Nanobody substitutions against a cyanobacterial thioredoxin family protein

The starting design is a nanobody that rests its three CDR loops on a thioredoxin family protein from Cyanobacteriota.

Target: MRIILYSKPGCHLCEGLQEKLEQIQNLKFELEIRDITTRDDWFQAYQYEVPVLFLADRRSKGIEDAGNERPLPRPSPRVTVQQLESTLKKYL

Starting nanobody: QLQLVESGGGLVQAGGSMRLSCAASGTLIGFWTGWHRQAPGKQRELVAKIFGLVPEYDDSVKGRFTISRDNTKNTVYLQMNSLKVEDTAVYYCAAENINDEDEYYWGQGTQVTVSS

Folding the sequences together gives this model.
């Protein structure tokens, strides 16, 4: 399974969430960071939503699989790594 | 309190097209937004919803209907092509908070009638 984080430079909430996701040890997932400033469609869709988490299937063929993204609930800025892991386990 | 107002409904011949619009009184940021429909004698059912760039469609409308959203206008659109008589229903705009499924808003509905 792959977790997508939509982010932008200078977003402190995005940076904090990314750091917590990178600390998760008891779930196996690929973390993909998407900088919304690199694509106009991402920027228009997510500039006021970031940080936004999506769940996606693992890329197995190099085929872009945007249609299989599903939004996840937005974590609290105060979420602990353990709480974040427990929440994500329900979806993986 | 978010208010949703539908427009664009009416009478159309089978095989035709119609575009529905839903104007929101405030921001749609943080919401799934979309369309439900209720045919006579049936329960209200999801037609399509969208969050960000990610749409979701009922199987009965895939390939015929396209949902889109314009966050600068706080407006959601449903483009309906290849309409069938069974698409006849009252179409309701809806918004659901992504973090709170009990925070749900409904429009008053717009009638779509597809004649053979």
């Amino acid at each position: 399974m792959r977790i997508i984080l939509y982010s932008k430079p200078g977003c402190h909430l995005c940076e904090g969430l990314q750091e917590k996701l990178e600390q998760i040890q008891n779930l196996k997932f690929e973390l993909e960071i998407r900088d919304i400033t690199t694509r106009d469609d991402w920027f228009q869709a997510y500039q006021y939503e970031v940080p936004v988490l999506f769940l996606a299937d693992r890329r197995s063929k190099g085929i872009e699989d945007a249609g299989n993204e599903r939004p996840l609930p937005r974590p609290s800025p105060r979420v602990t790594v353990q709480q974040l892991e427990s929440t994500l386990k329900k979806y993986l | 309190q978010l208010q949703l107002v539908e427009s664009g409904g009416g009478l159309v011949q089978a095989g035709g097209s119609m575009r529905l619009s839903c104007a929101a009184s405030g921001t749609l940021i943080g919401f799934w937004t979309g369309w439900h429909r209720q045919a006579p004698g049936k329960q209200r059912e999801l037609v399509a919803k969208i969050f960000g760039l990610v749409p979701e469609y009922d199987d009965s409308v895939k390939g015929r209907f396209t949902i889109s959203r314009d966050n600068t206008k706080n407006t959601v659109y449903l483009q309906m092509n290849s309409l069938k008589v069974e698409d006849t229903a009252v179409y309701y705009c809806a918004a659901e908070n992504i973090n709170d499924e009990d925070e749900y808003y409904w429009g008053q509905g717009t009638q779509v009638t597809v004649s053979s």

All structures and outcomes here are computed predictions, untested by experiment. Numbering is sequential along each chain, not an antibody scheme, and residues are the nanobody's unless marked as the target's.

In CDR1, Ile29 lies against target Tyr48 and Glu49, the Gly30 backbone hydrogen-bonds to that glutamate, and Trp32 meets target Pro71. CDR2 supplies hydrophobic contacts through Phe51, Leu53 and Val54. In CDR3, Ile98 meets target Pro71, and Asn99 reaches target Pro73 and Arg74. Framework Arg69 forms a salt bridge with target Glu49. Each candidate is made from the template, the best design so far.

1. Problem: Is predicted binding preserved, improved or reduced following Leu53Ile+Val54Leu? Solution: Greatly reduced. In the template, Leu53 nestles against target helix residues Asp41, Trp42, Ala45 and Tyr46, while Val54 meets target Phe54 and Glu69. The candidate cannot be placed reliably. Both substitutions stay hydrophobic, which suggests that shape matters at one or both sites.

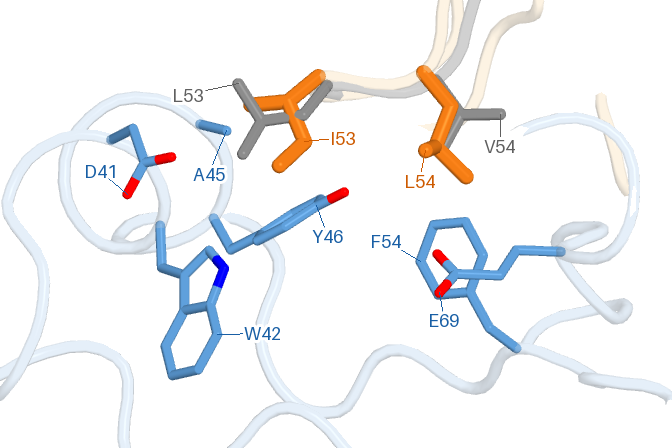
Leu53Ile+Val54Leu near target Trp42, Tyr46 and Phe54, with old side chains gray, new ones orange and target residues blue. Dashes in these pictures mark polar contacts in a single prediction; a bond that most other predictions lack is treated as absent in the text.

2. Problem: Does Leu28Glu+Trp32Tyr+Asn99His help, hurt or make no difference? Solution: It is predicted to hurt badly. No dependable binding arrangement emerges. Trp32's contact with target Pro71 or Asn99's hydrogen bond to the target Arg74 backbone may suffer, or Glu28 may repel target Glu49; these possibilities cannot be separated.

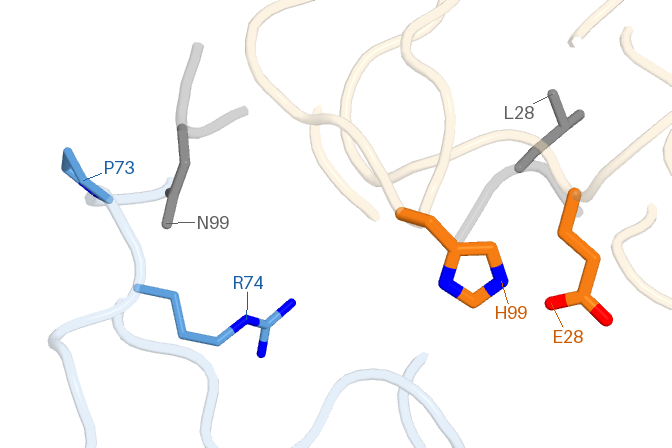
Asn99His and Leu28Glu, overlaid on the template's pose, with target Pro73 and Arg74.

3. Problem: Which is expected to bind more strongly, Trp32Tyr+Gly52Val+Val54His or the template? Solution: The template, by far. The candidate's placement is uncertain. Gly52 grazes target Ala45 and Tyr46, so valine might crowd that helix, but replacing Trp32 or Val54 could also be responsible.

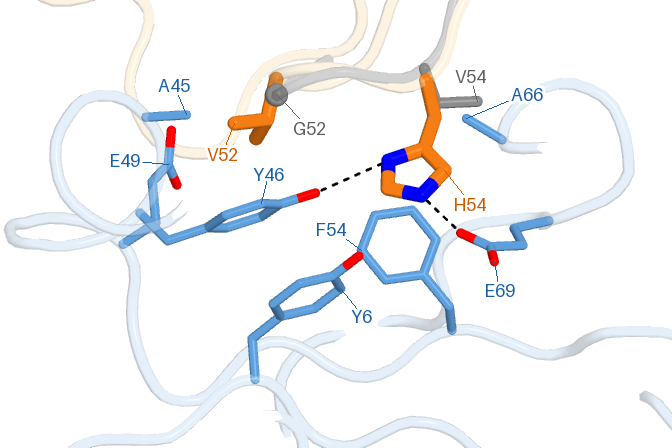
Val54His and Gly52Val with target Ala45, Tyr46, Phe54 and Glu69.

4. Problem: Does Asn99Trp preserve, improve or reduce modelled binding? Solution: It sharply reduces it. Asn99 fits against target Pro73 and Arg74 and hydrogen-bonds to the latter's backbone; with tryptophan, no convincing complex is found. This target loop probably suits a compact amide better than a bulky ring.

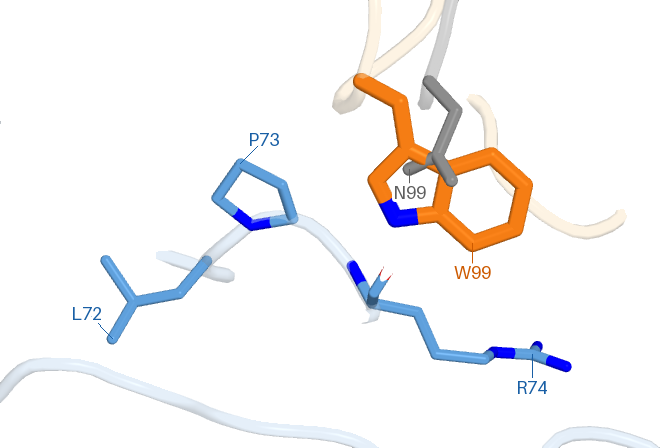
Asn99Trp beside target Leu72, Pro73 and Arg74.

5. Problem: Rate Leu53Asn+Val54Asn: helps, hurts or neutral? Solution: Hurts severely, in the prediction. The nanobody has no well-defined position. Polar amides are plausibly poor replacements for hydrocarbon against the rings of target Trp42, Tyr46 and Phe54.

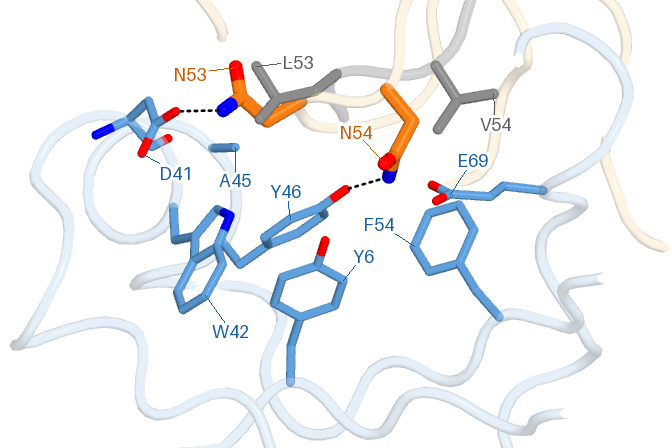
Leu53Asn+Val54Asn with target Trp42, Tyr46, Phe54 and Glu69.

6. Problem: Rank Leu28Met+Ile29Arg+Ile98Val against the template: which has stronger predicted binding? Solution: Neither; they look equivalent, so the template stays. Arg29 adds a hydrogen bond to the target Tyr48 backbone but brings its positive charge near target Arg74. Val98 only skims target Pro71 and Leu72, and Met28 remains marginal. Gains and losses may cancel.

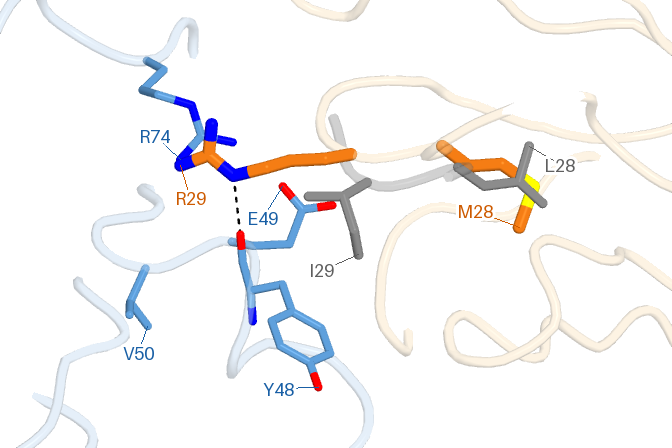
Ile29Arg and Leu28Met with target Tyr48, Glu49 and Arg74.

7. Problem: Is computed binding preserved, improved or reduced following Ile29Val+Tyr104Val? Solution: Improved, and this becomes the template. The smaller Val29 keeps isoleucine's contacts with target Tyr48 and Glu49, while CDR3 position 104 has no lasting target contact before or after. The contacts do not explain the gain.

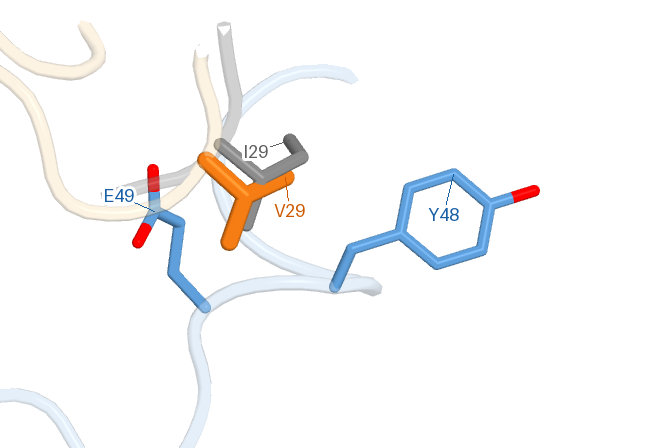
Ile29Val beside target Tyr48 and Glu49.

8. Problem: Is Glu101Pro helpful, harmful or neutral? Solution: Neutral in the prediction, and it is not kept. Neither residue steadily engages the target from this CDR3 position, which may explain the tolerance.

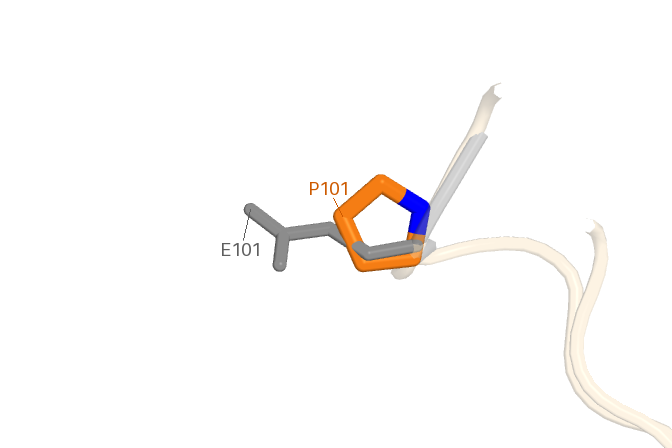
Glu101Pro, with no target residue near enough to draw.

9. Problem: Which is predicted to bind more strongly, Pro55Lys or the template? Solution: The candidate appears stronger and becomes the template. Neither residue makes a persistent target contact, so the cause is unclear. Removing proline's backbone constraint might help the neighbouring CDR2 residues settle.

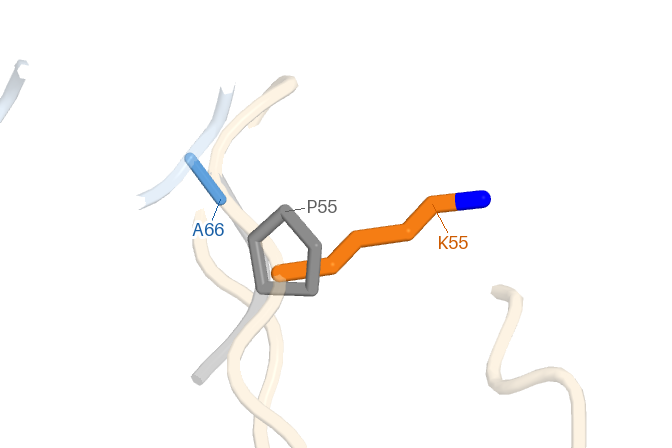
Pro55Lys with target Ala66.

10. Problem: Is expected binding preserved, improved or reduced following Phe51Asn? Solution: Greatly reduced. Phe51 spans target Glu49, Val52, Phe54 and Pro71, and with asparagine the nanobody finds no reliable seat. A small polar group presumably cannot cover this largely hydrophobic patch.

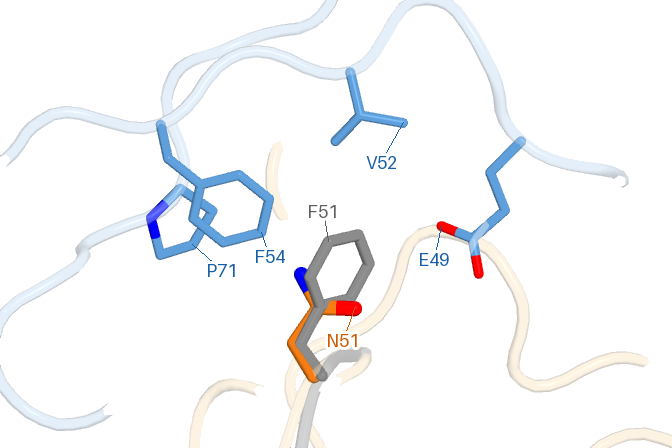
Phe51Asn with target Glu49, Val52, Phe54 and Pro71.

11. Problem: Rate Leu28Thr+Thr33Leu+Asn97Ser: helps, hurts or neutral? Solution: It helps predicted binding, and all three are carried forward. Position 28 still just brushes target Glu49, and positions 33 and 97 remain without steady target contact. Relative to the template, Ile98 gains contact with target Pro71. Meanwhile, Val29's contact and Arg69's salt bridge with target Glu49 disappear, as does Asn99's packing against target Arg74. These shifts do not readily explain the improvement, and no single substitution can be credited.

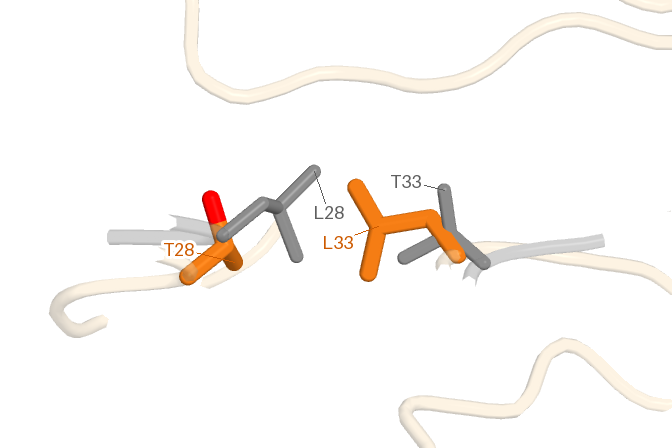
Leu28Thr and Thr33Leu, with no target residue within drawing range.

12. Problem: Rank Val29Leu+Leu53Asn against the template: which binds more strongly in the model? Solution: The template does. Leu29 reaches target Glu49 as well as Tyr48. Asn53 keeps the backbone hydrogen bond to target Tyr46 and adds a bond to the target Asp41 backbone, but loses leucine's packing along the helix. That loss may outweigh the new bond, though Leu29 could contribute.

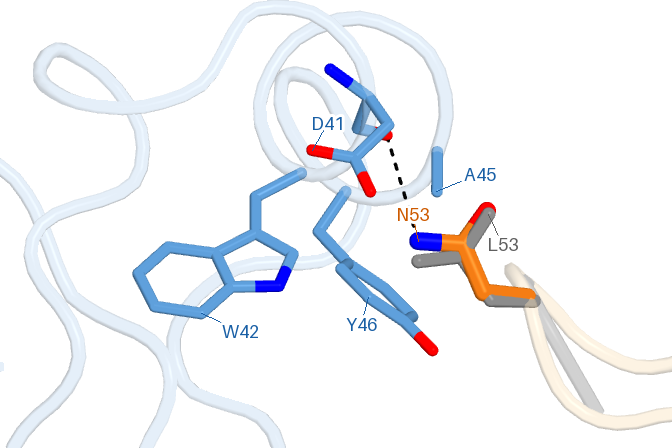
Leu53Asn beside target Asp41, Trp42, Ala45 and Tyr46.

13. Problem: Is predicted binding preserved, improved or reduced following Thr28Ala? Solution: Preserved, and the template keeps Thr28. Either residue only grazes target Glu49, so shortening this side chain probably costs little. Val29 regains contact with that glutamate without evident benefit.

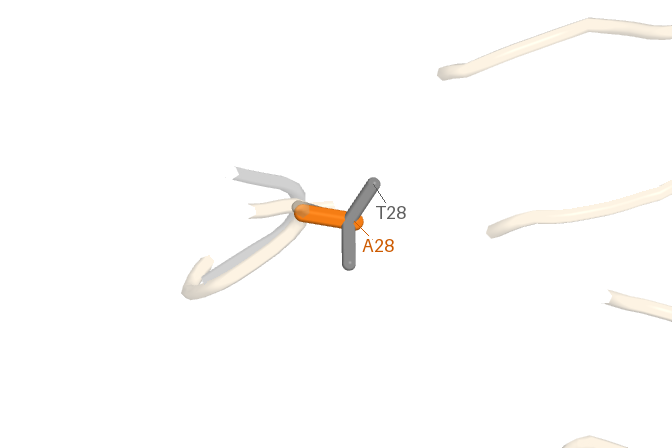
Thr28Ala, with no target residue close enough to show.

14. Problem: Does Phe51Ile+Leu53Ser+Asn99Phe help, hurt or make no difference? Solution: It is predicted to hurt greatly. No trustworthy complex results. The candidate gives up the ring at 51, the hydrophobic side chain on the target helix and the amide that bonds to target Arg74; any of these could matter.

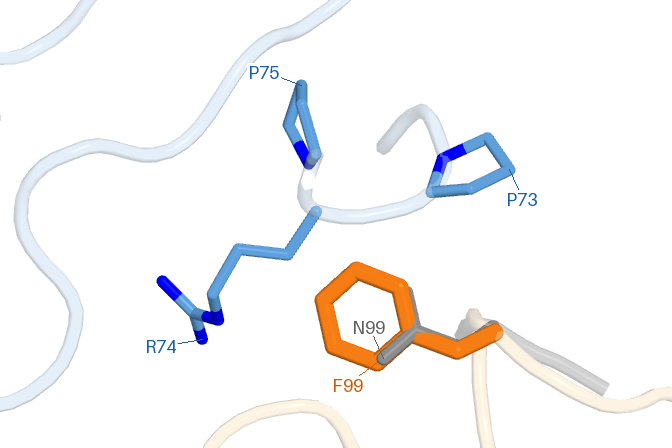
Asn99Phe, overlaid on the template's pose, with target Pro73, Arg74 and Pro75.

15. Problem: Which has stronger computed binding, Thr28Ile+Leu33Met+Lys55Pro or the template? Solution: The template, by a wide margin. Position 28 loses its faint contact with target Glu49, Val29 picks one up, and positions 33 and 55 stay unengaged, which explains little. Restoring Pro55 reverses an earlier gain and is a reasonable suspect, though not isolated here.

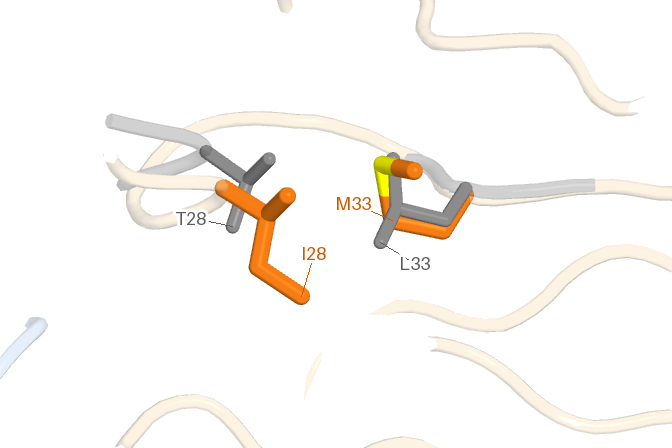
Thr28Ile and Leu33Met, with no target residue near enough to draw.

16. Problem: Does Phe51Leu+Ile98Leu preserve, improve or reduce predicted binding? Solution: It greatly reduces it. Leu51 still reaches target Phe54 and Pro71 but no longer target Glu49 or Val52. Leu98 stays on target Pro71, and Val29 gains contact with target Arg74. Reduced coverage at 51 would agree with the Phe51Asn result, although Leu98 may share the blame.

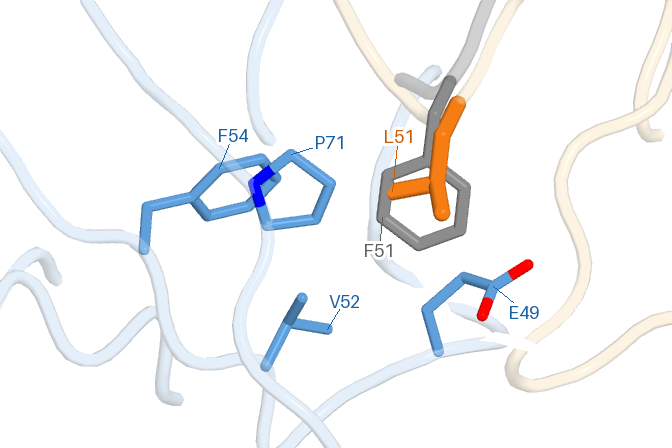
Phe51Leu with target Glu49, Val52, Phe54 and Pro71.

17. Problem: Rate Val29Gly+Ile98Leu+Asn99Ser: helps, hurts or neutral? Solution: It hurts modelled binding severely. Gly29 loses valine's contact with target Tyr48, while Leu98 remains against target Pro71. Ser99 merely brushes target Pro73 and lacks the hydrogen bond to target Arg74. Glycine and serine may simply be too small to reach.

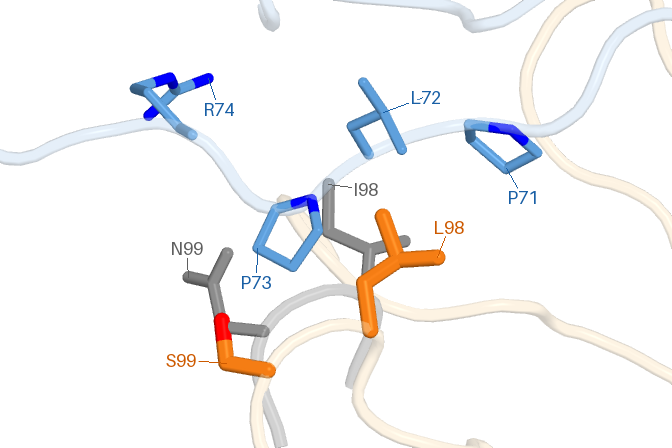
Ile98Leu and Asn99Ser along target Pro71, Leu72, Pro73 and Arg74.

The best design overall is candidate 11, carrying Leu28Thr+Ile29Val+Thr33Leu+Pro55Lys+Asn97Ser+Tyr104Val. It is predicted to be far better than the start. Its confidently modelled interface also includes a hydrogen bond from framework Asn71 to the target Gln44 backbone.

Final nanobody: QLQLVESGGGLVQAGGSMRLSCAASGTTVGFWLGWHRQAPGKQRELVAKIFGLVKEYDDSVKGRFTISRDNTKNTVYLQMNSLKVEDTAVYYCAAESINDEDEVYWGQGTQVTVSS

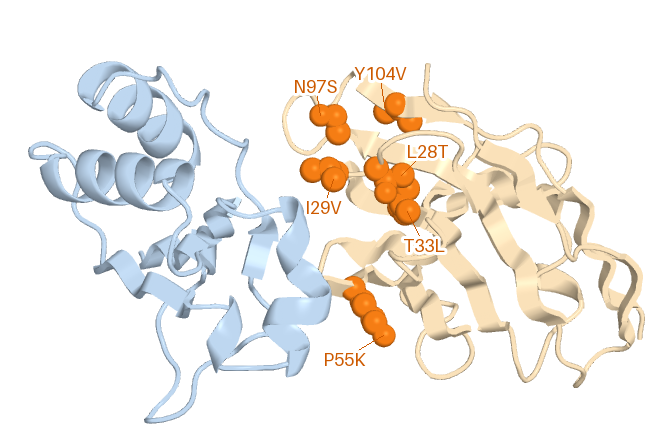
The final complex, with the target pale blue, the nanobody pale orange and side chains that differ from the start as orange spheres.

Against this target, the predictions favor a closely fitted hydrophobic centre: aromatic Phe51 across target Glu49, Val52, Phe54 and Pro71, Leu53 on the helix around target Ala45, and Val54 beside target Phe54. Trp32 and Ile98 add contact with target Pro71. Of these positions, only 51 is tested alone. Around them, the predictions favor Asn99's compact amide at the target Arg74 backbone, a side chain such as Val29 against target Tyr48, and the Gly30 backbone bond to target Glu49.

They disfavor shrinking Phe51, making positions 53 and 54 polar, or placing a ring at 99, and even conservative swaps in the centre can be costly. The predicted gains come from candidates that leave this centre intact and change residues at its edge or outside it, as Pro55Lys does.